# Fitting a minibinder to a loop-rich patch of beta-galactosidase

How do you grip a surface where greasy side chains lie among charged and polar ones, mostly on loops? Covering the hydrocarbon is favorable, but any polar group that loses its water along the way needs a new partner. That was the problem posed by this site on beta-galactosidase from Fimbriimonas ginsengisoli. The structures and outcomes here are a model's predictions, plausible but not checked by experiment.

The target sequence, possibly a single domain of the enzyme: MIIDRRIEKKNWRLVSADSQQIDEGPAANAIDGRLETYWHTQYDPTTPKYPHEIVVDMGQSTWVEGFRYVPRQDGGVNGRVKGFAFYLSEDGKKWGDPVLKGEFPNTTKPTRLRFDHSQSARYFRFVALSEVNKGPWASAAEIDILRSRK

The starting minibinder, 82 residues long: MRRLTPEQYEALVAAIRESPEAFVALARRYGVGSFLAAFLRRNSGRGLTGEQLIEAYRRFRRRIFRRVFPDASPEEERAYMQ

This is the structural model for those sequences.
């Protein structure tokens, strides 16, 4: 069952985001466990440029095998991520090469992606590189990490 | 994200009846995003108590969960809804 492999977010902390529209979509909404809330990057009073990113501390190092992007579920399309790069780190400072890079389909359904190998990490960094309609925003209802079976 | 009380839900509904400006100001104060704001506008005319609004929002959350994860077990759904 897909959801039962999700790492529990109880100890997760938002480390940073490049921007957020506080009243619509604070960045913490991407990790709050609620499908009805969402992170949305700022558009008022300014609209920061790509790339957009969110950095999360999972609270402890653990074995992870993939991640899941859940688009906003309110019926809106603004910020639906197309191009992305995903990074892992033990210390939140050294990121190396992305563990995955690609494009999400234009859909409201979650996209589950597996890393080539399970690996240990404490932090992740999700980088949005483009939007499905070429808009300047990024949004996410949830970003989940998939737990290794090991 | 903090849970809103029944009294806060009722205050938001009352603000909808007062004016768009009053609602926007109170929603900002309580940290209400566009999704809950739209839900409250849609349901503001139903005469629901704050407790009834909380329950209606909980049922709405469950419907979204089932759409997004249609293969989830009853146990997984209960854990999500806690």
């Amino acid at each position: 069952m897909i959801i039962d492999r999700r790492i529990e977010k109880k100890n997760w902390r938002l480390v940073s985001a490049d921007s957020q529209q506080i009243d619509e979509g604070p960045a913490a909404n991407a990790i709050d466990g609620r499908l009805e809330t969402y992170w949305h990057t700022q558009y008022d009073p300014t609209t920061p440029k790509y790339p957009h990113e969110i950095v999360v501390d999972m609270g402890q190092s653990t074995w992870v095998e993939g991640f899941r992007y859940v688009p906003r579920q309110d019926g809106g399309v603004n910020g639906r991520v197309k191009g992305f790069a995903f990074y892992l780190s033990e210390d939140g400072k050294k990121w190396g090469d992305p563990v995955l890079k690609g494009e999400f389909p234009n859909t409201t359904k979650p996209t589950r992606l597996r890393f080539d190998h399970s690996q240990s990490a404490r932090y992740f960094r999700f980088v949005a590189l483009s939007e499905v309609n070429k808009g300047p925003w990024a949004s996410a209802a949830e970003i989940d990490i998939l737990r290794s079976r090991k | 994200m903090r849970r809103l009380t029944p009294e806060q839900y009722e205050a938001l509904v009352a603000a909808i009846r007062e004016s768009p400006e009053a609602f926007v100001a109170l929603a900002r104060r309580y940290g209400v995003g566009s999704f809950l704001a739209a839900f409250l506008r849609r349901n503001s005319g139903r005469g629901l108590t704050g407790e009834q609004l909380i329950e209606a929002y909980r049922r709405f959350r469950r419907r979204i969960f089932r759409r997004v994860f249609p293969d989830a077990s009853p146990e997984e759904e209960r854990a999500y809804m806690q």

At the start, the binder's fourth helix and the loop after it set Ile64, Phe65, Val68 and Phe69 against the target's Leu35, with Tyr80 joining from the fifth helix. The binder's Arg61 formed a salt bridge with the target's Glu36, close to the like charge of target Arg34. Each mutant was compared with the best design so far, which I'll call the reference.

## F35V+F60M

With F35V+F60M, the binder was far more likely to bind, by the model. In its third helix, Phe35 had lain against the target's Glu36 and Asp74, whereas the smaller valine touched only Glu36. In the fourth helix, Phe60 had made no lasting contact, but flexible methionine reached Glu36. Binder Ser34 also gained a hydrogen bond to the backbone of target Glu24.

Removing a ring from between acidic side chains may have let the binder settle better, though the credit belonged to the pair. This mutant became the reference.

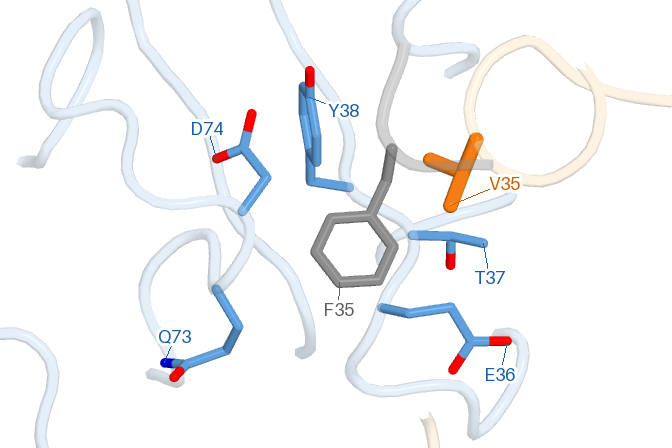
F35V is shown near the target's Glu36, Tyr38 and Asp74, with the old side chain gray, the new one orange and target residues blue. Only one of the repeated predictions is pictured each time, with dashes for its possible hydrogen bonds; a bond that most other predictions lack is treated as absent in the text.

## V35F+Q82E

The pair V35F+Q82E was predicted to impair binding severely, and the model could no longer place the binder reliably. One swap restored the ring where valine had touched target Glu36. The other put a negative charge on the binder's last residue, which had made no regular contact. Bulk at position 35 was the more direct suspect.

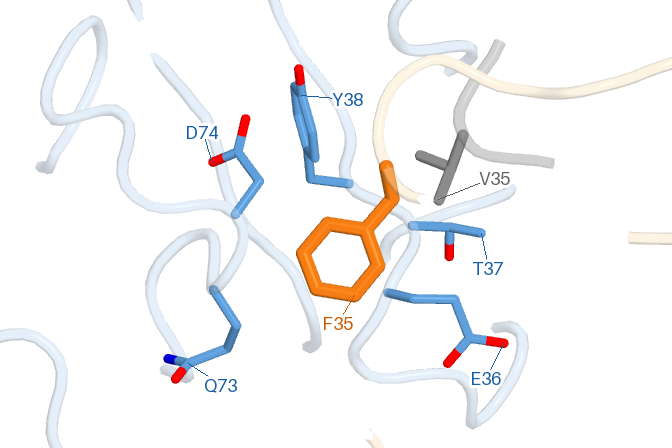
V35F is shown with the target's Glu36, Tyr38 and Asp74.

## Y57W+Y80R

Y57W+Y80R left the binder much less likely to bind, by the model, with no dependable docking. Tyr57, in the binder's fourth helix, had hydrogen-bonded to target Glu36. Tyr80 had rested on target Leu35 and bonded to its backbone. Tryptophan lacks tyrosine's hydroxyl, and arginine trades the ring for a charge, so both polar attachments were disturbed at once.

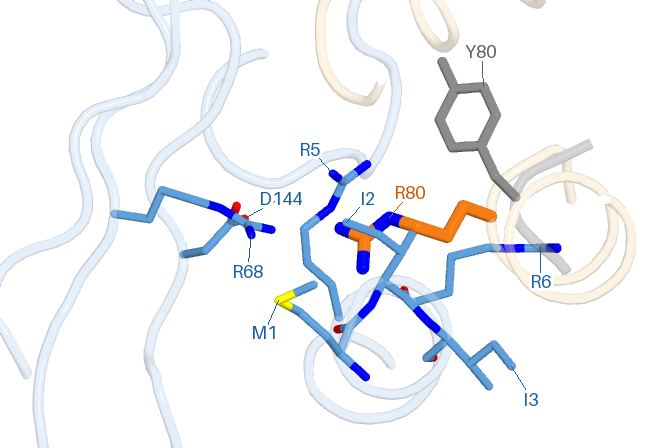
Y80R, laid onto the earlier design's pose, is shown with the target's Ile3, Arg5, Arg6 and Arg68.

## I64K+Q82W

A large predicted impairment followed I64K+Q82W, and the binder's position became uncertain. Its Ile64 had nestled against the target's Leu35, Glu36 and Gln73. Lysine might seem a good partner for glutamate, but it probably brought charge into a spot that needed hydrocarbon. The tryptophan at the free end was not tested separately.

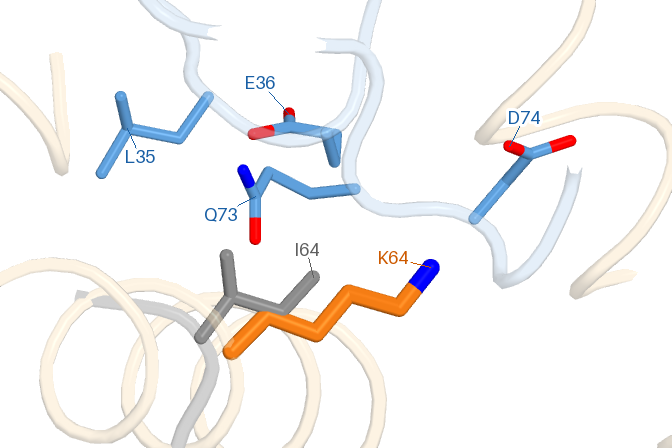
I64K, laid onto the earlier design's pose, is shown among the target's Leu35, Glu36, Gln73 and Asp74.

## V35F+E76Q

By the model, V35F+E76Q made the design far less likely to bind. The binder's Phe35 again spanned target Glu36 and Asp74, while its Arg61 stopped leaning on target Arg34. In the fifth helix, Gln76 still touched target Ile3 but lacked the glutamate's hydrogen bond to the backbone of target Ile2. Either swap could have hurt, but extra contact from the ring had clearly not rescued the mutant.

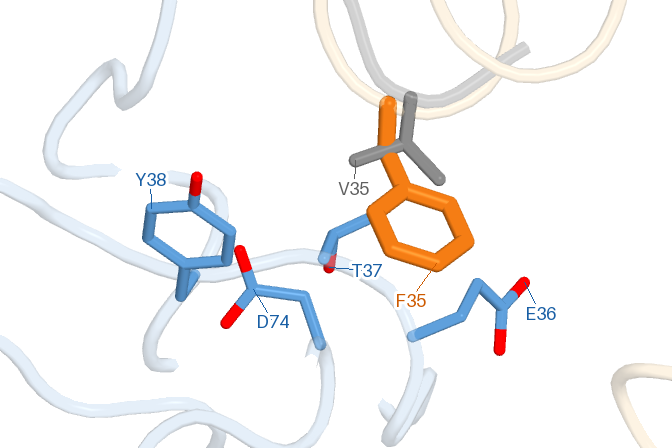
V35F is shown beside the target's Glu36, Thr37, Tyr38 and Asp74.

## V35Y+E75M

Predicted binding was sharply impaired by V35Y+E75M. Tyrosine touched target Glu36, as valine had, and its hydroxyl found no partner on the target. The binder's position 75, in the fifth helix, stayed clear of the interface. The contacts did not explain the drop, although an aromatic ring at position 35 was again involved.

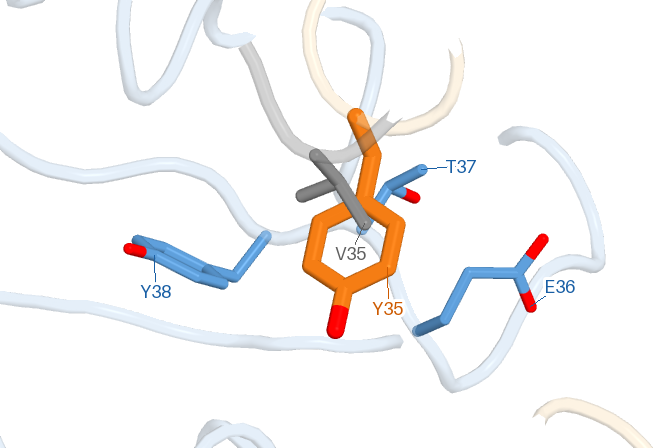
V35Y is shown with the target's Glu36, Thr37 and Tyr38.

## M1R+E75D

M1R+E75D was predicted to leave binding about the same. The binder's Met1 had only grazed target Arg34 and Thr37, and neither new residue held a contact. Elsewhere, binder Val68 reached target Val70, while a few contacts slipped, including binder Phe69 with target Pro110. These peripheral swaps seemed tolerated, and the reference stayed.

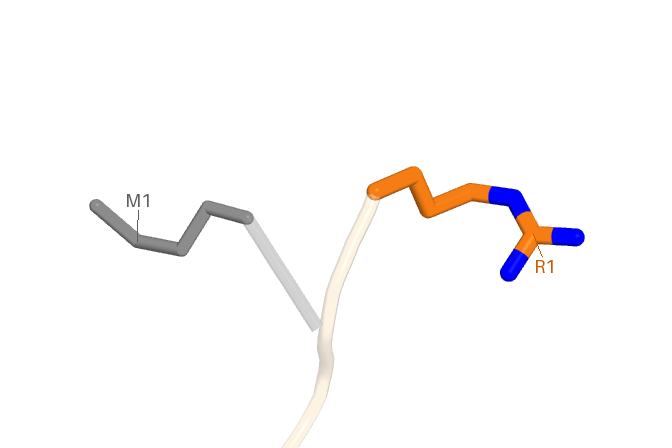
M1R is shown with the old binder laid onto the new pose and no target residue near enough to draw.

## V35Y+Q82E

The mutant V35Y+Q82E was much less likely to bind, according to the model. Tyr35 still met target Glu36, and Glu82 stayed out of contact. However, the binder's Ser34 lost its bond to the backbone of target Glu24, and its Tyr57 no longer pressed against Glu36. The ring may have displaced its neighbors, though the added charge could not be excluded.

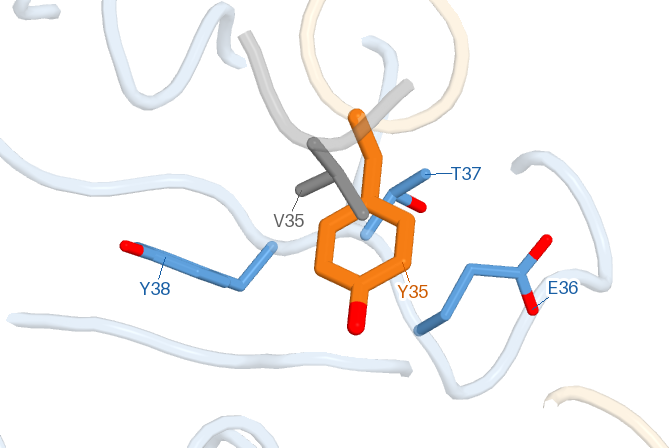
V35Y is shown near the target's Glu36, Thr37 and Tyr38.

## F65I+F69M

The model predicted that F65I+F69M would greatly impair binding, and it found no trustworthy arrangement. Both binder phenylalanines had covered target Leu35, and Phe69 had also reached the target's Ile2, Arg68 and Pro110. The replacements were still hydrophobic, so what went missing was probably the size and flat shape of one or both rings.

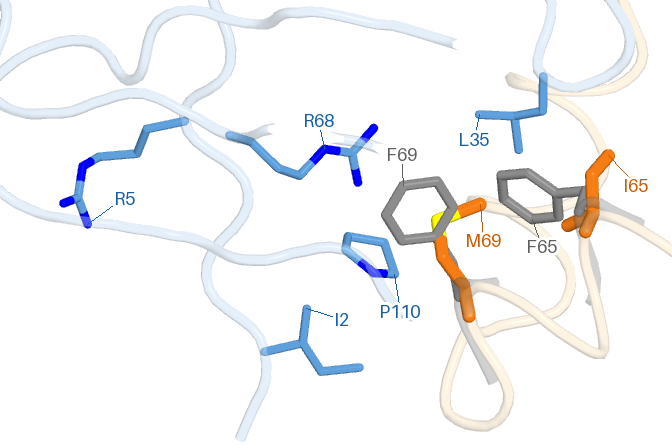
F65I and F69M are shown with the target's Ile2, Leu35, Arg68 and Pro110.

## I64M+V68H

With I64M+V68H, the design became far less likely to bind, by the model, and its docking was unresolved. The binder's Ile64 and Val68 had sat a helical turn apart, both against target Leu35 and Gln73, with Val68 also touching target Pro110. Long methionine and polar histidine may have fitted poorly where compact, branched side chains had been.

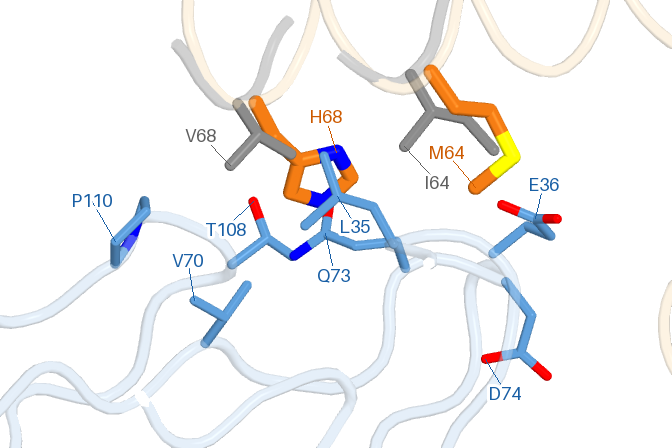
I64M and V68H, laid onto the earlier design's pose, are shown with the target's Leu35, Val70, Gln73 and Pro110.

## A79L+Y80R

A79L+Y80R was predicted to impair binding heavily, again without a reliable placement. The binder's Ala79 had made no lasting contact, whereas its Tyr80 had supplied both a ring and a hydrogen bond at target Leu35. Arginine at position 80 had now fared badly with different partners, which pointed toward the loss of that tyrosine.

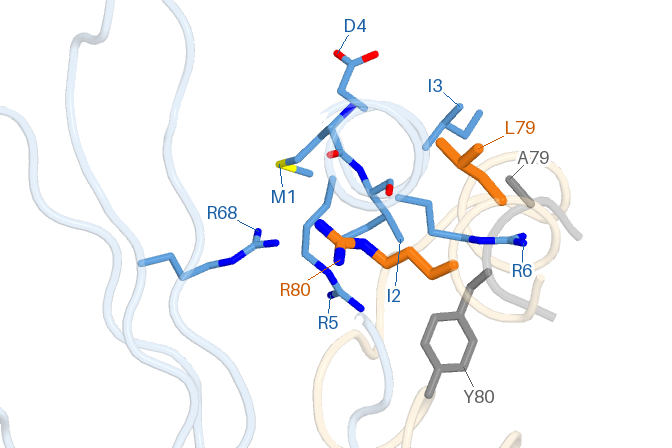
A79L and Y80R, laid onto the earlier design's pose, are shown near the target's Ile3, Arg5, Arg6 and Arg68.

## I64F+Q82E

I64F+Q82E was also far less likely to bind, by the model, which could not settle the complex. Phenylalanine kept the binder's position 64 hydrophobic but may have been too broad for the space among target Leu35, Glu36 and Gln73. Isoleucine's shape seemed to matter, with the caveat that every replacement had come with a second swap.

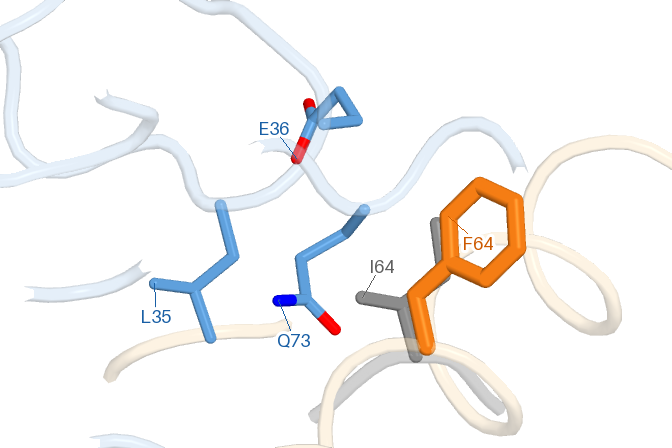
I64F is shown among the target's Leu35, Glu36 and Gln73.

## F69M+E75D

For F69M+E75D, the prediction was a large impairment of binding. The binder's Met69 gave up the ring's contacts with target Ile2, Leu35, Arg68 and Pro110, and touched target Arg6 instead. The whole binder shifted. Its Arg28 gained a salt bridge with target Asp23, but its Tyr57 and Met60 let go of target Glu36. Because E75D had been tolerated earlier and remained out of contact, F69M was the likelier cause.

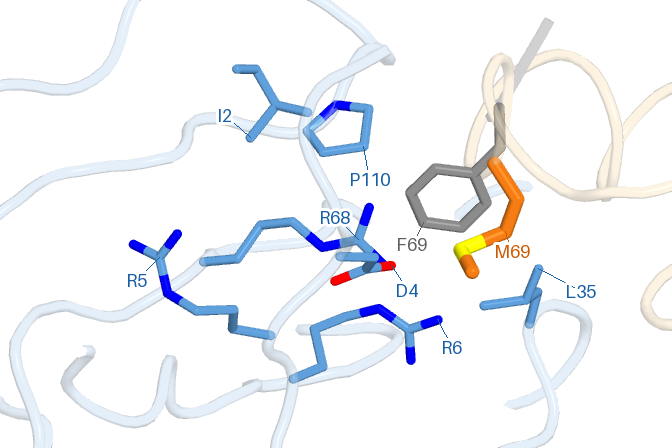
F69M is shown with the target's Ile2, Arg6, Leu35, Arg68 and Pro110.

## Y57W+R67Y

Y57W+R67Y was predicted to improve binding. In the binder's fourth helix, Arg67 had hydrogen-bonded to target Gln73. Tyrosine instead lay against the target's Thr108 and Lys109, bonding to the threonine and making a backbone hydrogen bond with the lysine. A ring with a hydroxyl plausibly suited this partly polar, partly aliphatic loop.

The binder's Trp57 still touched target Glu36 without the old hydrogen bond, and binder Tyr80 gained a bond to that glutamate. Binder Met60 lost contact with it, as did binder Phe69 with target Pro110. This mutant became the reference. Since it contained Y57W, it also strengthened the earlier suspicion of Y80R.

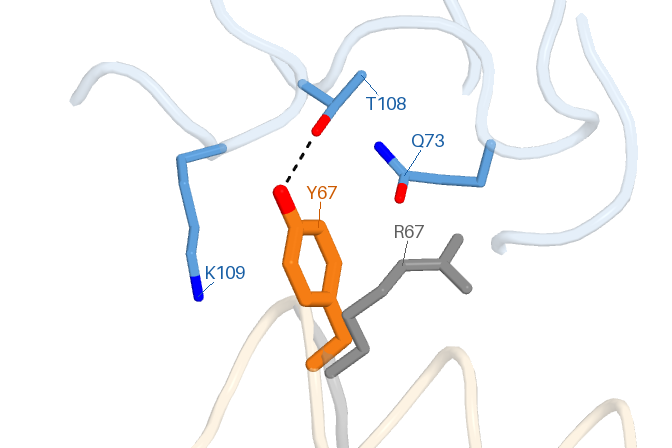
R67Y is shown with the target's Gln73, Thr108 and Lys109.

## Y67R+Y80F

Against this reference, Y67R+Y80F was much less likely to bind, by the model, and had no convincing bound arrangement. One swap removed the binder tyrosine that had engaged target Thr108 and Lys109. The other kept a ring but deleted the hydroxyl of Tyr80, which had bonded to target Glu36 and the Leu35 backbone. Earlier designs had docked with Arg67, so the missing hydroxyl probably contributed.

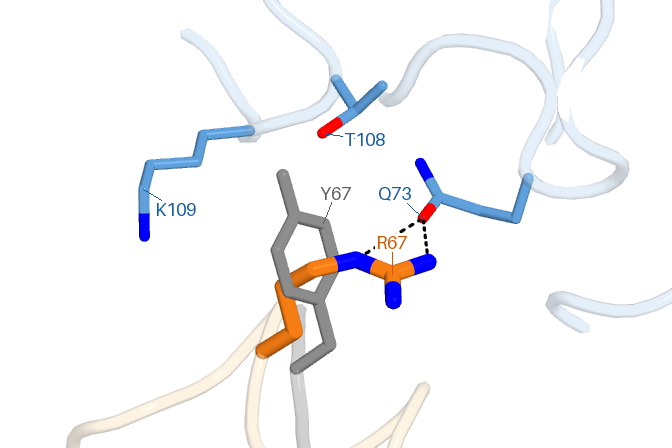
Y67R is shown beside the target's Gln73, Thr108 and Lys109.

## V32P+W57Y

V32P+W57Y was predicted to impair binding greatly. The binder's Tyr57 regained its hydrogen bond to target Glu36, but the pose moved. Binder Ser34 lost its bond to target Glu24, and binder Val35 left target Tyr38. Position 32 made no regular contact before or after, yet proline restricts the backbone and may have reshaped the loop leading into those residues. The reversal at position 57 could also have played a part.

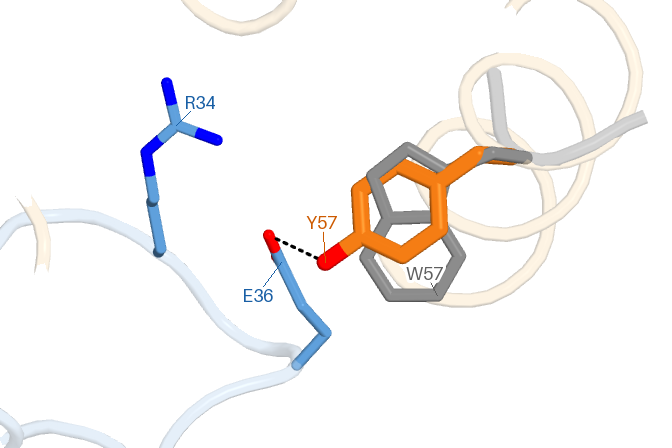
W57Y is shown with the target's Arg34 and Glu36.

## What the site asked for

The best design carried F35V+F60M and Y57W+R67Y. By the model, it was far more likely to bind than the starting design, and its interface was predicted with confidence.

Its sequence: MRRLTPEQYEALVAAIRESPEAFVALARRYGVGSVLAAFLRRNSGRGLTGEQLIEAWRRMRRRIFRYVFPDASPEEERAYMQ

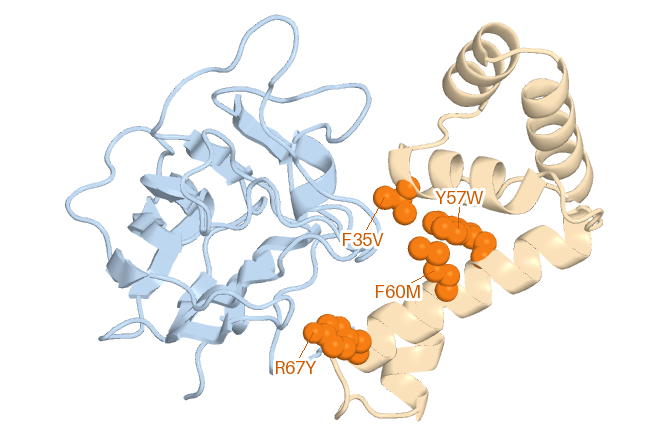
The whole final complex is shown with the target pale blue, the binder pale orange and side chains that differ from the start as orange spheres.

The predictions favored a closely fitted hydrophobic cover over the target's Leu35: compact, branched side chains at binder positions 64 and 68, and phenylalanine at 65 and 69. Around that cover, they favored tyrosines that could both pack and hydrogen-bond, with binder Tyr80 at the target's Leu35 backbone and Glu36, and binder Tyr67 at the target's Thr108 and Lys109.

Target Glu36 was also served by the binder's Arg61 salt bridge and Trp57 ring. A small valine at binder position 35 was preferred, next to the Ser34 that bonded to the target's Glu24 backbone. Met60 came along with that valine but ended without a lasting contact.

Because the swaps came in pairs, these preferences remained inferences. The predictions argued against rings at binder position 35, charge or a changed shape in the hydrophobic cover, loss of Tyr80 or its hydroxyl, and possibly proline at position 32. A new salt bridge or a restored hydrogen bond did not make up for a shift in the overall fit.